# Designing a minibinder against an Abi family protein

The target was an Abi family protein from Kocuria rhizophila.

Target sequence: MSAAHHRSRTRGHDFYAKPPLSHRQMVDQLVGRGLEIPDGQRAERYMRHIGYYRLSPYMIPFQTHDGSHEFLPGATFDDVLGLYVFDRQLRLLVLDAVERVEAAVG

Starting binder sequence: MKKWKKFQKFQLKRLKIILLAELLKIDDDDDSDEIVKKVLDDMKKKLYKIYYKFAGGLGSKEYIDETLEKFSKLLDEVEEEYKEEKKKKK

A model of the two together, with the target as the first chain:
């Protein structure tokens, strides 16, 4: 694990490196793409608990469609988080209905 | 063109399959149509409550508005497909 001393490839280059980006590096990357993140530590906590992979589909509505991954002007972390929470509420709505049906069948 | 629409469609398709499969478990002839209608009507009411909680989000308005429309349509489709599957078991 000698690669630990080659951290000079951080920030722009760790995007494709074998070691995963830290949550701080993920936040820095999103800011570099134009996402407004007023409280970076808070964003780190959400990224740690939700997971970047789970959250990233909800970034798409706020990005250009040209593959650049740049955010549209005015896009914020809370916009992205809000869509994630909205869709989670829909998933919970279906689970609640399933639970209600199971009680009726049982 | 809008990649998020494909993601949204896929997510909603999964929810539809789960819900329909569950509702089809109610298929013993007592008042199953009434139970299914009541569940789906209640889900529509809760859907509007969720929508209003998140409505007014600038930049995400298109996603949320389209989800409301598509999810509401999904619930109608589930009711119709439930009735068709019930006919086949008759």
């Amino acid at each position: 694990m000698s690669a630990a001393h080659h951290r000079s490839r951080t920030r722009g280059h760790d995007f494709y490196a074998k070691p995963p980006l830290s949550h701080r590096q993920m936040v820095d990357q999103l800011v570099g793409r134009g996402l407004e993140i007023p409280d970076g530590q808070r964003a780190e906590r959400y990224m740690r608990h939700i997971g970047y992979y789970r959250l990233s589909p909800y970034m798409i509505p706020f990005q250009t469609h040209d593959g650049s991954h740049e955010f549209l002007p005015g896009a914020t972390f809370d916009d992205v988080l809000g869509l994630y929470v909205f869709d989670r509420q829909l998933r919970l709505l279906v689970l609640d209905a399933v639970e209600r049906v199971e009680a009726a069948v049982g | 063109m809008k990649k998020w629409k494909k993601f949204q469609k896929f997510q909603l398709k999964r929810l539809k399959i789960i819900l329909l499969a569950e509702l089809l478990k109610i298929d013993d002839d007592d008042d199953s149509d009434e139970i299914v209608k009541k569940v789906l009507d209640d889900m529509k009411k809760k859907l509007y409550k969720i929508y209003y909680k998140f409505a007014g989000g600038l930049g995400s308005k298109e996603y949320i508005d389209e989800t409301l429309e598509k999810f509401s349509k999904l619930l109608d489709e589930v009711e119709e497909e439930y009735k068709e599957e019930k006919k086949k078991k008759k």

All structures and binding effects described here came from computation rather than experiment.

Round 1. The replacement K38D, in the binder's second helix, left predicted affinity about the same. K38 had no consistent contact with the target, and D38 only grazed target R100. Opposite charges attract, but this encounter was probably too marginal to matter. The starting design remained the parent sequence, the best so far and the basis for the next replacement.

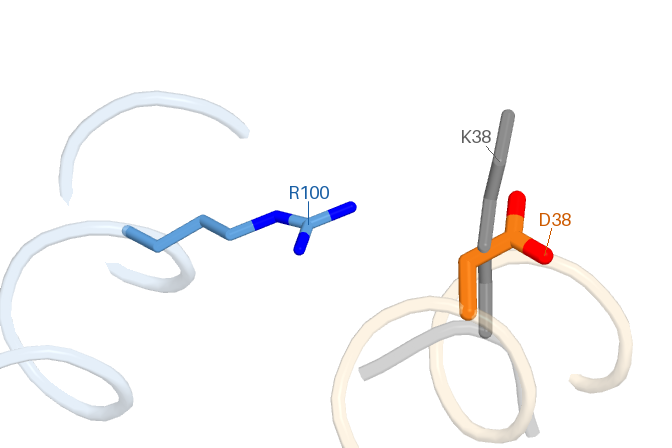
Binder replacement K38D near target R100, with the old side chain in gray, the new one in orange and the target residue in blue. Throughout, dashed lines are the polar contacts of just the one model drawn; the text counts only contacts that most of the models share.

Round 2. E22A and F54N together were computed to be unfavorable. In helix 1, binder E22 had lain against target V98, V101 and E102; alanine removed the like-charge pairing with E102 but reached only V98. In helix 2, binder F54 had covered target V85, F86 and Q89, whereas asparagine touched F86 and hydrogen-bonded to Q89. Lost packing may have outweighed the polar gains, but neither replacement could be blamed individually.

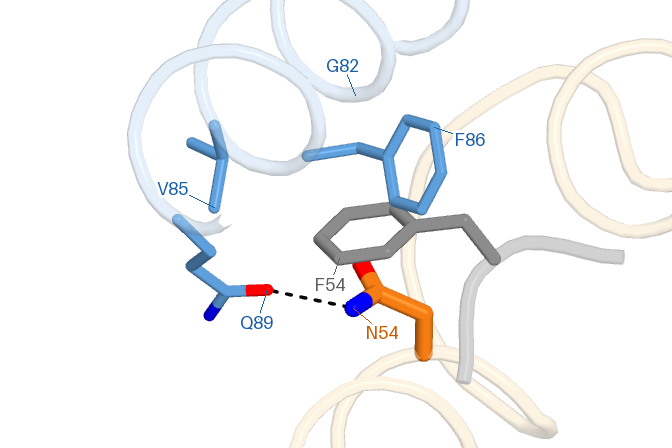
Binder replacement F54N beside target G82, V85, F86 and Q89.

Round 3. With K2F and F54M, the modelled interface deteriorated. Binder K2, in helix 1, had brushed target H65, and phenylalanine found no steady partner. Binder M54 still met target V85 and F86 but no longer Q89. An unused hydrophobic ring or the lost Q89 contact could each have contributed.

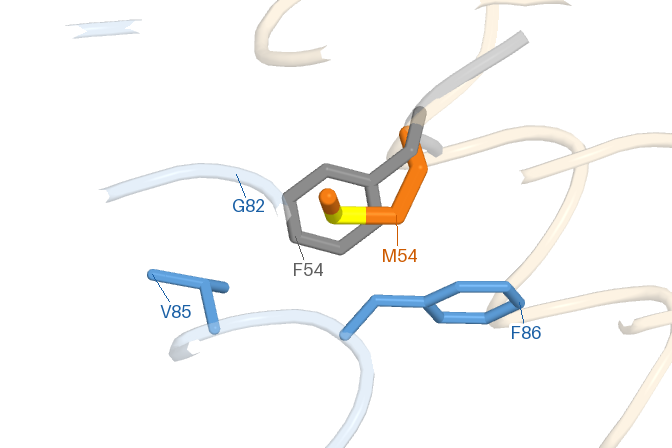
Binder replacement F54M with target G82, V85 and F86, the old binder superimposed on the new pose.

Round 4. Combining L23I and L58N was computed to be neutral. Binder position 23, in helix 1, only skimmed target V101 with either side chain. In a binder loop, L58 had lightly touched target D79, while N58 settled against target D78. Asparagine is a more natural neighbor for acidic residues than leucine, but the pair brought no net benefit and was not kept.

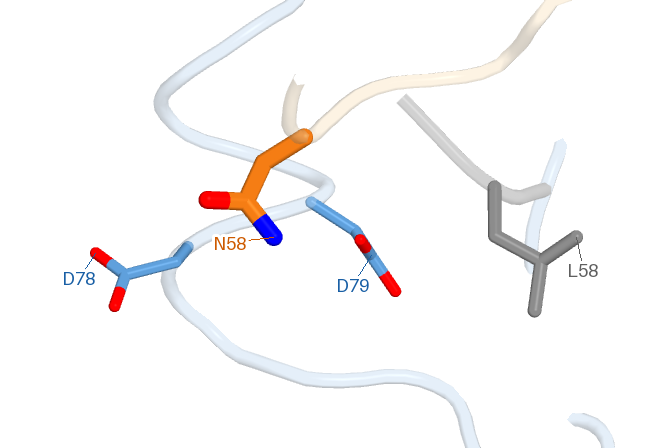
Binder replacement L58N with target D78 and D79, the old binder superimposed on the new pose.

Round 5. F7Y, in helix 1, was expected to reduce affinity. Tyrosine preserved the ring's packing against target P57 and Y58 and added a hydrogen bond to Y58. Elsewhere, however, binder Y63 lost its hydrogen bond and packing with target D87. A hydroxyl must shed water to enter an interface and can disturb its neighbors, so the new bond may not have covered its cost.

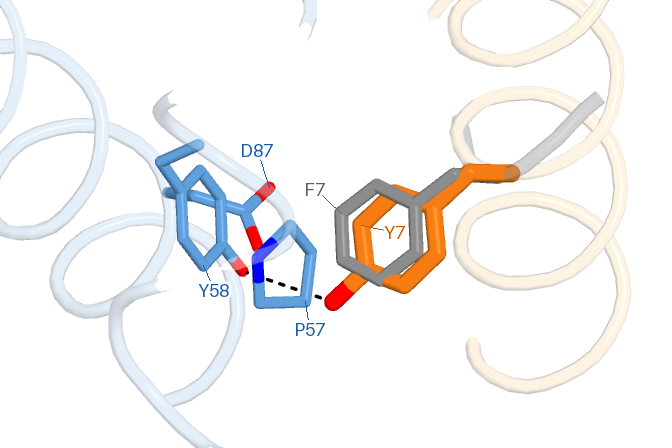
Binder replacement F7Y among target P57, Y58 and D87.

Round 6. The helix 2 replacement I50T was computed to be unfavorable. Binder I50 had nestled among target F86, Q89, L90 and L93, a largely hydrophobic patch on a helix. Threonine retained only F86. It is branched like isoleucine but smaller and polar, and presumably covered this patch less well.

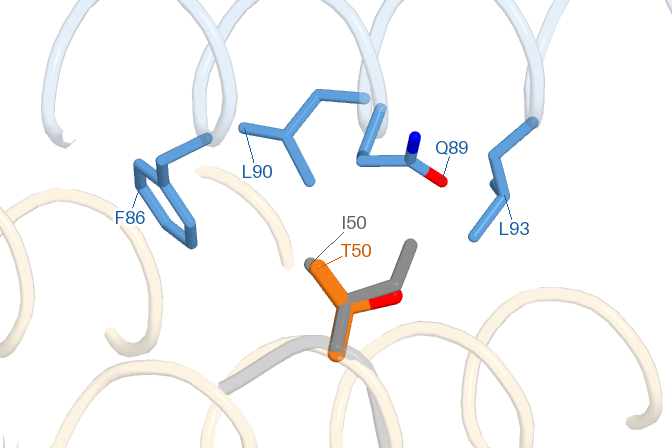
Binder replacement I50T facing target F86, Q89, L90 and L93.

Round 7. After F71L, in helix 3, the modelled interface deteriorated sharply. Binder F71 had rested on target L93 and V94, and the variant could not be placed reliably on the target. Since leucine is also hydrophobic, the result suggested that this position needed the reach or broad face of an aromatic ring.

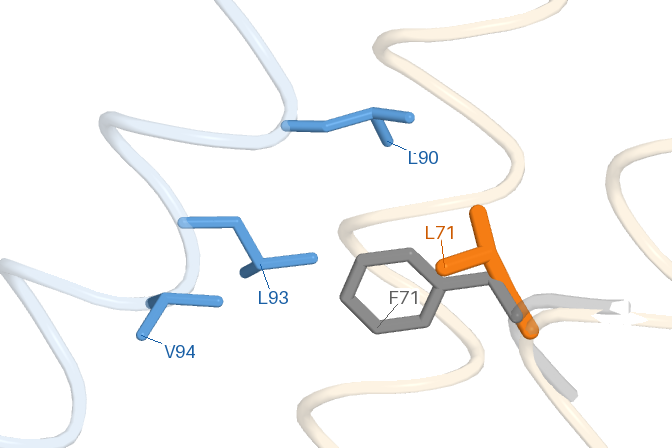
Binder replacement F71L with target L90, L93 and V94, the variant overlaid on the earlier design's pose.

Round 8. I50L with F71E was expected to reduce affinity greatly. The original binder residues had together covered the target helix from F86 to V94, and no trustworthy binding arrangement emerged without them. A charged glutamate facing target L93 and V94 was a plausible cause, although the effect of leucine at binder position 50 could not be separated from it.

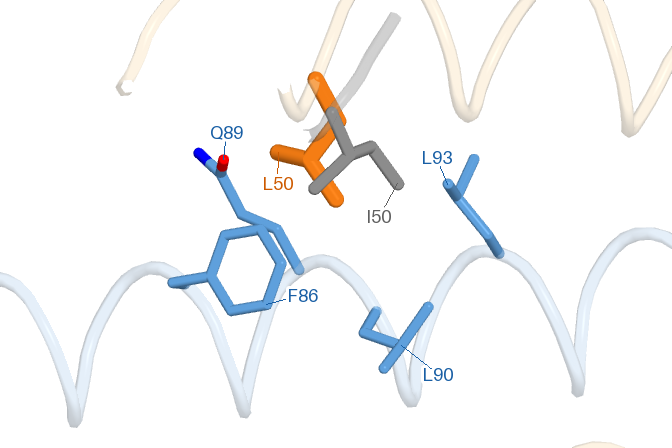
Binder replacement I50L near target F86, Q89, L90 and L93.

Round 9. The pair F7L and L23M was computed to be unfavorable. Binder L7 held on to target Y58 but lost P57, while the longer M23 turned a glancing contact with target V101 into real packing. Binder W4 also lost target I60, and binder I50 lost target L90 and L93. These losses may have outweighed the gains, though neither replacement was tested alone.

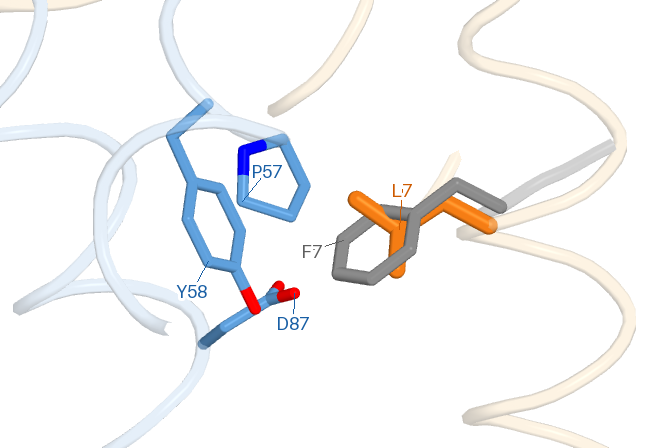
Binder replacement F7L beside target P57, Y58 and D87.

Round 10. I50R was computed to be strongly unfavorable. Where isoleucine had fitted against target F86, Q89, L90 and L93, arginine left the binder without a dependable placement, so its contacts could not be read. As with threonine, the likely problem was polarity at a hydrophobic patch, now compounded by charge and length.

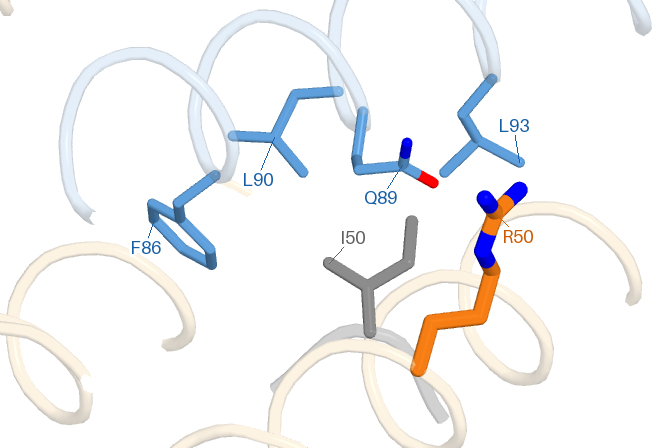
Binder replacement I50R with target F86, Q89, L90 and L93, the variant overlaid on the earlier design's pose.

Round 11. With I18V, in helix 1, the modelled interface neither improved nor deteriorated appreciably. Both side chains made only faint contact with target V94 and V98, so the carbon removed had apparently contributed little. The parent sequence kept isoleucine.

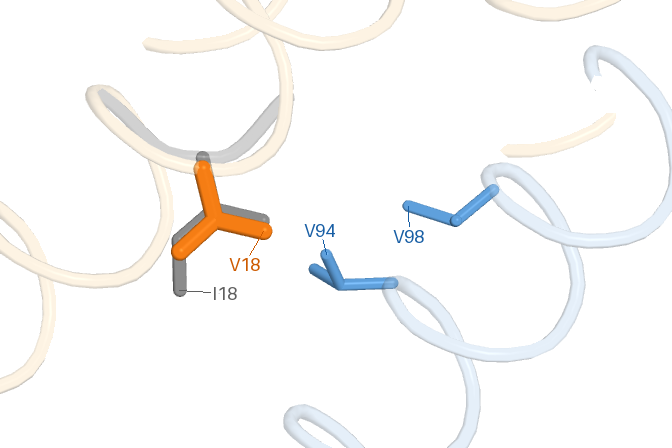
Binder replacement I18V near target V94 and V98.

Round 12. I26L and I50Y together were expected to reduce affinity. In a binder loop, L26 kept the contact with target V101 and added V105. Binder Y50, however, met only target Q89, giving up F86, L90 and L93. The ring may have been too bulky for the space isoleucine occupied, though the paired replacement left that uncertain.

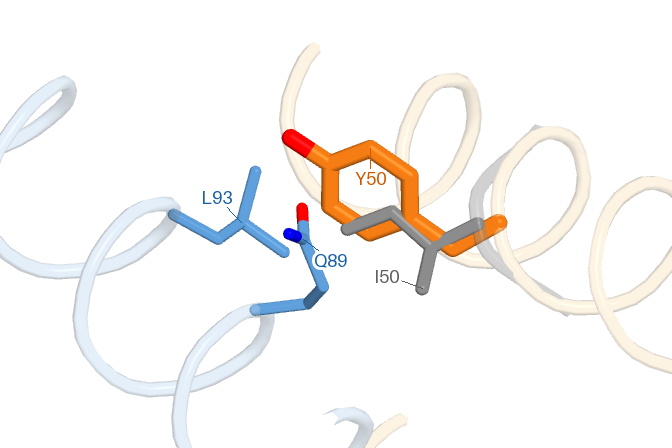
Binder replacement I50Y with target Q89 and L93, the old binder superimposed on the new pose.

Round 13. M43L, in helix 2, made little difference to predicted affinity. Methionine had touched target L93, V94 and A97, and the shorter leucine kept L93 and A97. Either hydrophobic side chain seemed adequate here, and the parent sequence was still the starting design.

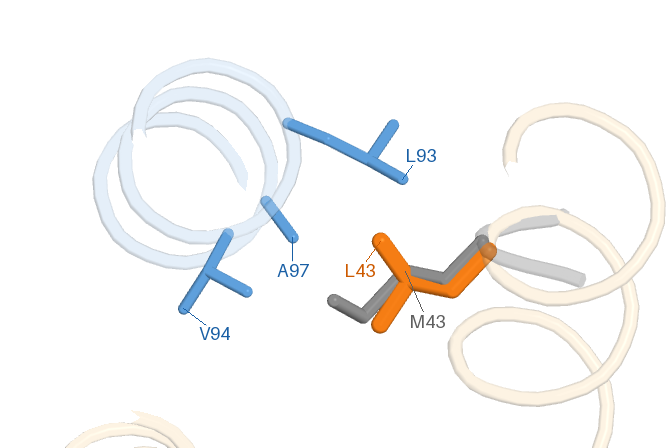
Binder replacement M43L against target L93, V94 and A97.

Round 14. T67I, in helix 3, was expected to enhance affinity. Both threonine and isoleucine leaned on target F86, but isoleucine offered that ring an entirely nonpolar surface, which may explain the gain. Contacts also shifted elsewhere: binder M1 gained packing and a backbone hydrogen bond with target H65, and binder W4 reached target Y58, while binder I50 lost target L90 and L93. T67I was carried forward into the parent sequence.

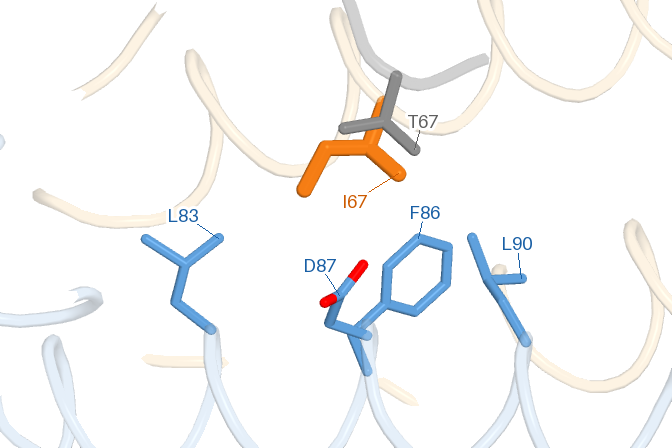
Binder replacement T67I among target L83, F86, D87 and L90.

Round 15. When F54N and F71Y were added to the new parent sequence, the modelled interface improved. Binder F54 had spread over target G82, V85, F86 and Q89; asparagine exchanged this for a hydrogen bond to Q89. Binder F71 had contacted target L90, L93 and V94, whereas tyrosine lay against D87, L90, R91 and V94 and hydrogen-bonded to D87. Binder Q11 also gained a hydrogen bond to target D87, although salt bridges from binder D42 and K46 to target R100 and D96, respectively, disappeared. Tyrosine plausibly suited the site by keeping a ring on the hydrophobic surface while offering a hydroxyl to the neighboring carboxylate. Neither replacement was tested alone, and F54N had belonged to an unfavorable pair in round 2, so the credit went to the combination. Both entered the parent sequence.

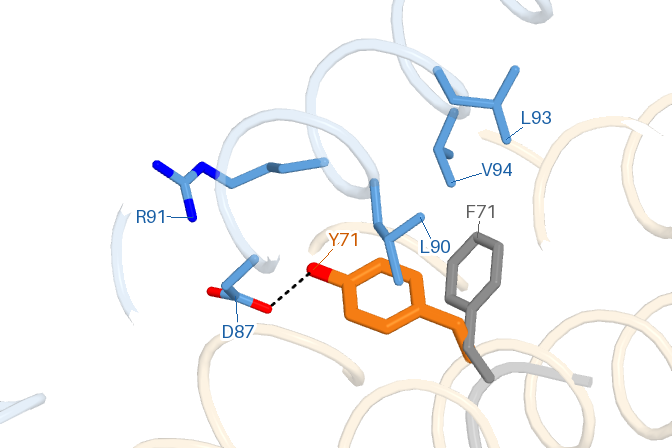
Binder replacement F71Y among target D87, L90, R91, L93 and V94.

Round 16. I35Y, in helix 2, was computed to be roughly neutral. Isoleucine had made no stable contact, and tyrosine just reached target R100, V101 and A104. The larger side chain probably buried too little surface at this edge of the interface to help, and it was not retained.

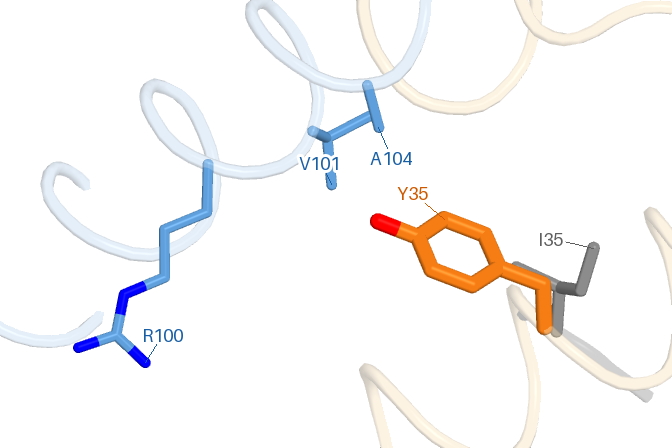
Binder replacement I35Y near target R100, V101 and A104.

Round 17. M43L, tried on the updated parent sequence, again left predicted affinity essentially unchanged. Methionine had contacted target V94 and A97, while leucine contacted L93 and A97, and binder Q11 gained a hydrogen bond to target Y58. This looked like an even trade of hydrophobic neighbors, and methionine stayed.

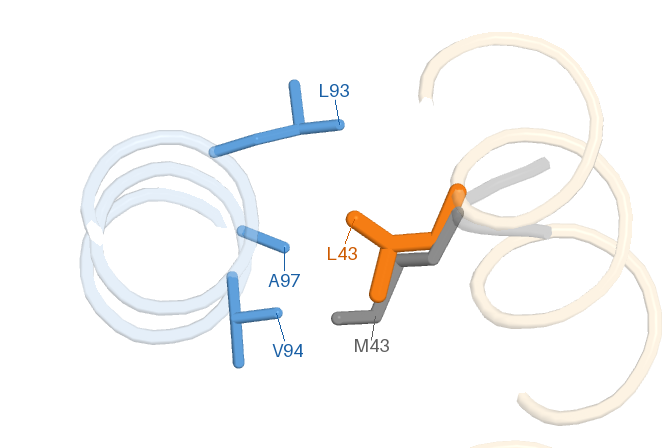
Binder replacement M43L beside target L93, V94 and A97.

Round 18. W4F, in helix 1, was computed to be unfavorable. Both rings touched target P57, Y58, I60, P61 and L83, so the contacts did not explain the difference. Tryptophan's larger ring system may simply have covered the same residues more fully. The parent sequence kept W4.

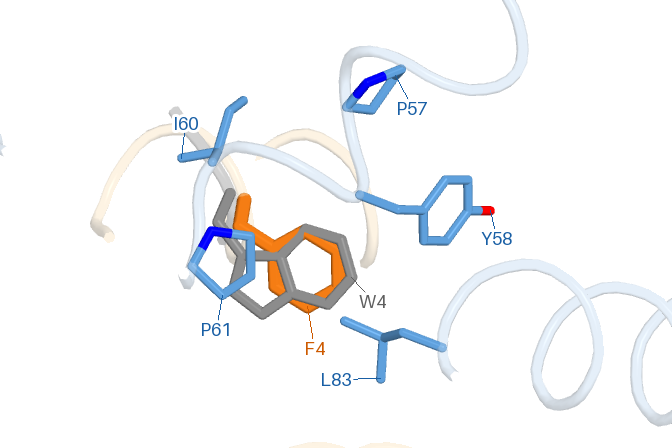
Binder replacement W4F among target P57, Y58, I60, P61 and L83.

The best design overall came from round 15 and carried F54N, T67I and F71Y. Its interface was modelled with confidence and was computed to be far more favorable than that of the starting design.

Final binder sequence: MKKWKKFQKFQLKRLKIILLAELLKIDDDDDSDEIVKKVLDDMKKKLYKIYYKNAGGLGSKEYIDEILEKYSKLLDEVEEEYKEEKKKKK

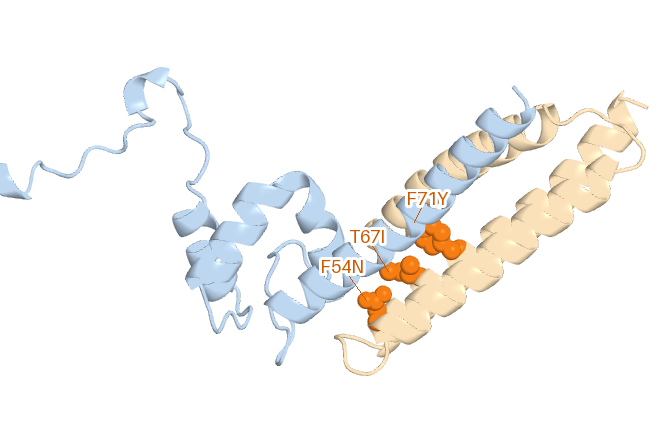
The whole final complex, with the target in pale blue, the binder in pale orange and the side chains changed by F54N, T67I and F71Y as orange spheres.

Taken together, the predictions favored a binder that covered the hydrophobic helical face running through target L83, F86, L90, L93 and V94 while supplying hydrogen bonds to target D87 and Q89. On the binder, that meant isoleucine at position 50, a nonpolar side chain such as isoleucine at 67, and an aromatic ring at 71. The best combination placed tyrosine at 71, bonded to target D87, and asparagine at 54, bonded to target Q89. At the patch around target P57 and Y58, the predictions preferred tryptophan at binder position 4 and phenylalanine at 7.

The changes to avoid, according to the predictions, were a polar or charged residue at binder position 50, loss of the ring at 71, a smaller ring at 4 and an added hydroxyl at 7. Binder position 43 accepted methionine or leucine, and the replacements tried at the lightly engaged positions 18, 35 and 38 made little difference. An extra hydrogen bond did not by itself ensure a predicted gain; the favored design made its polar contacts while keeping the central hydrophobic surface covered.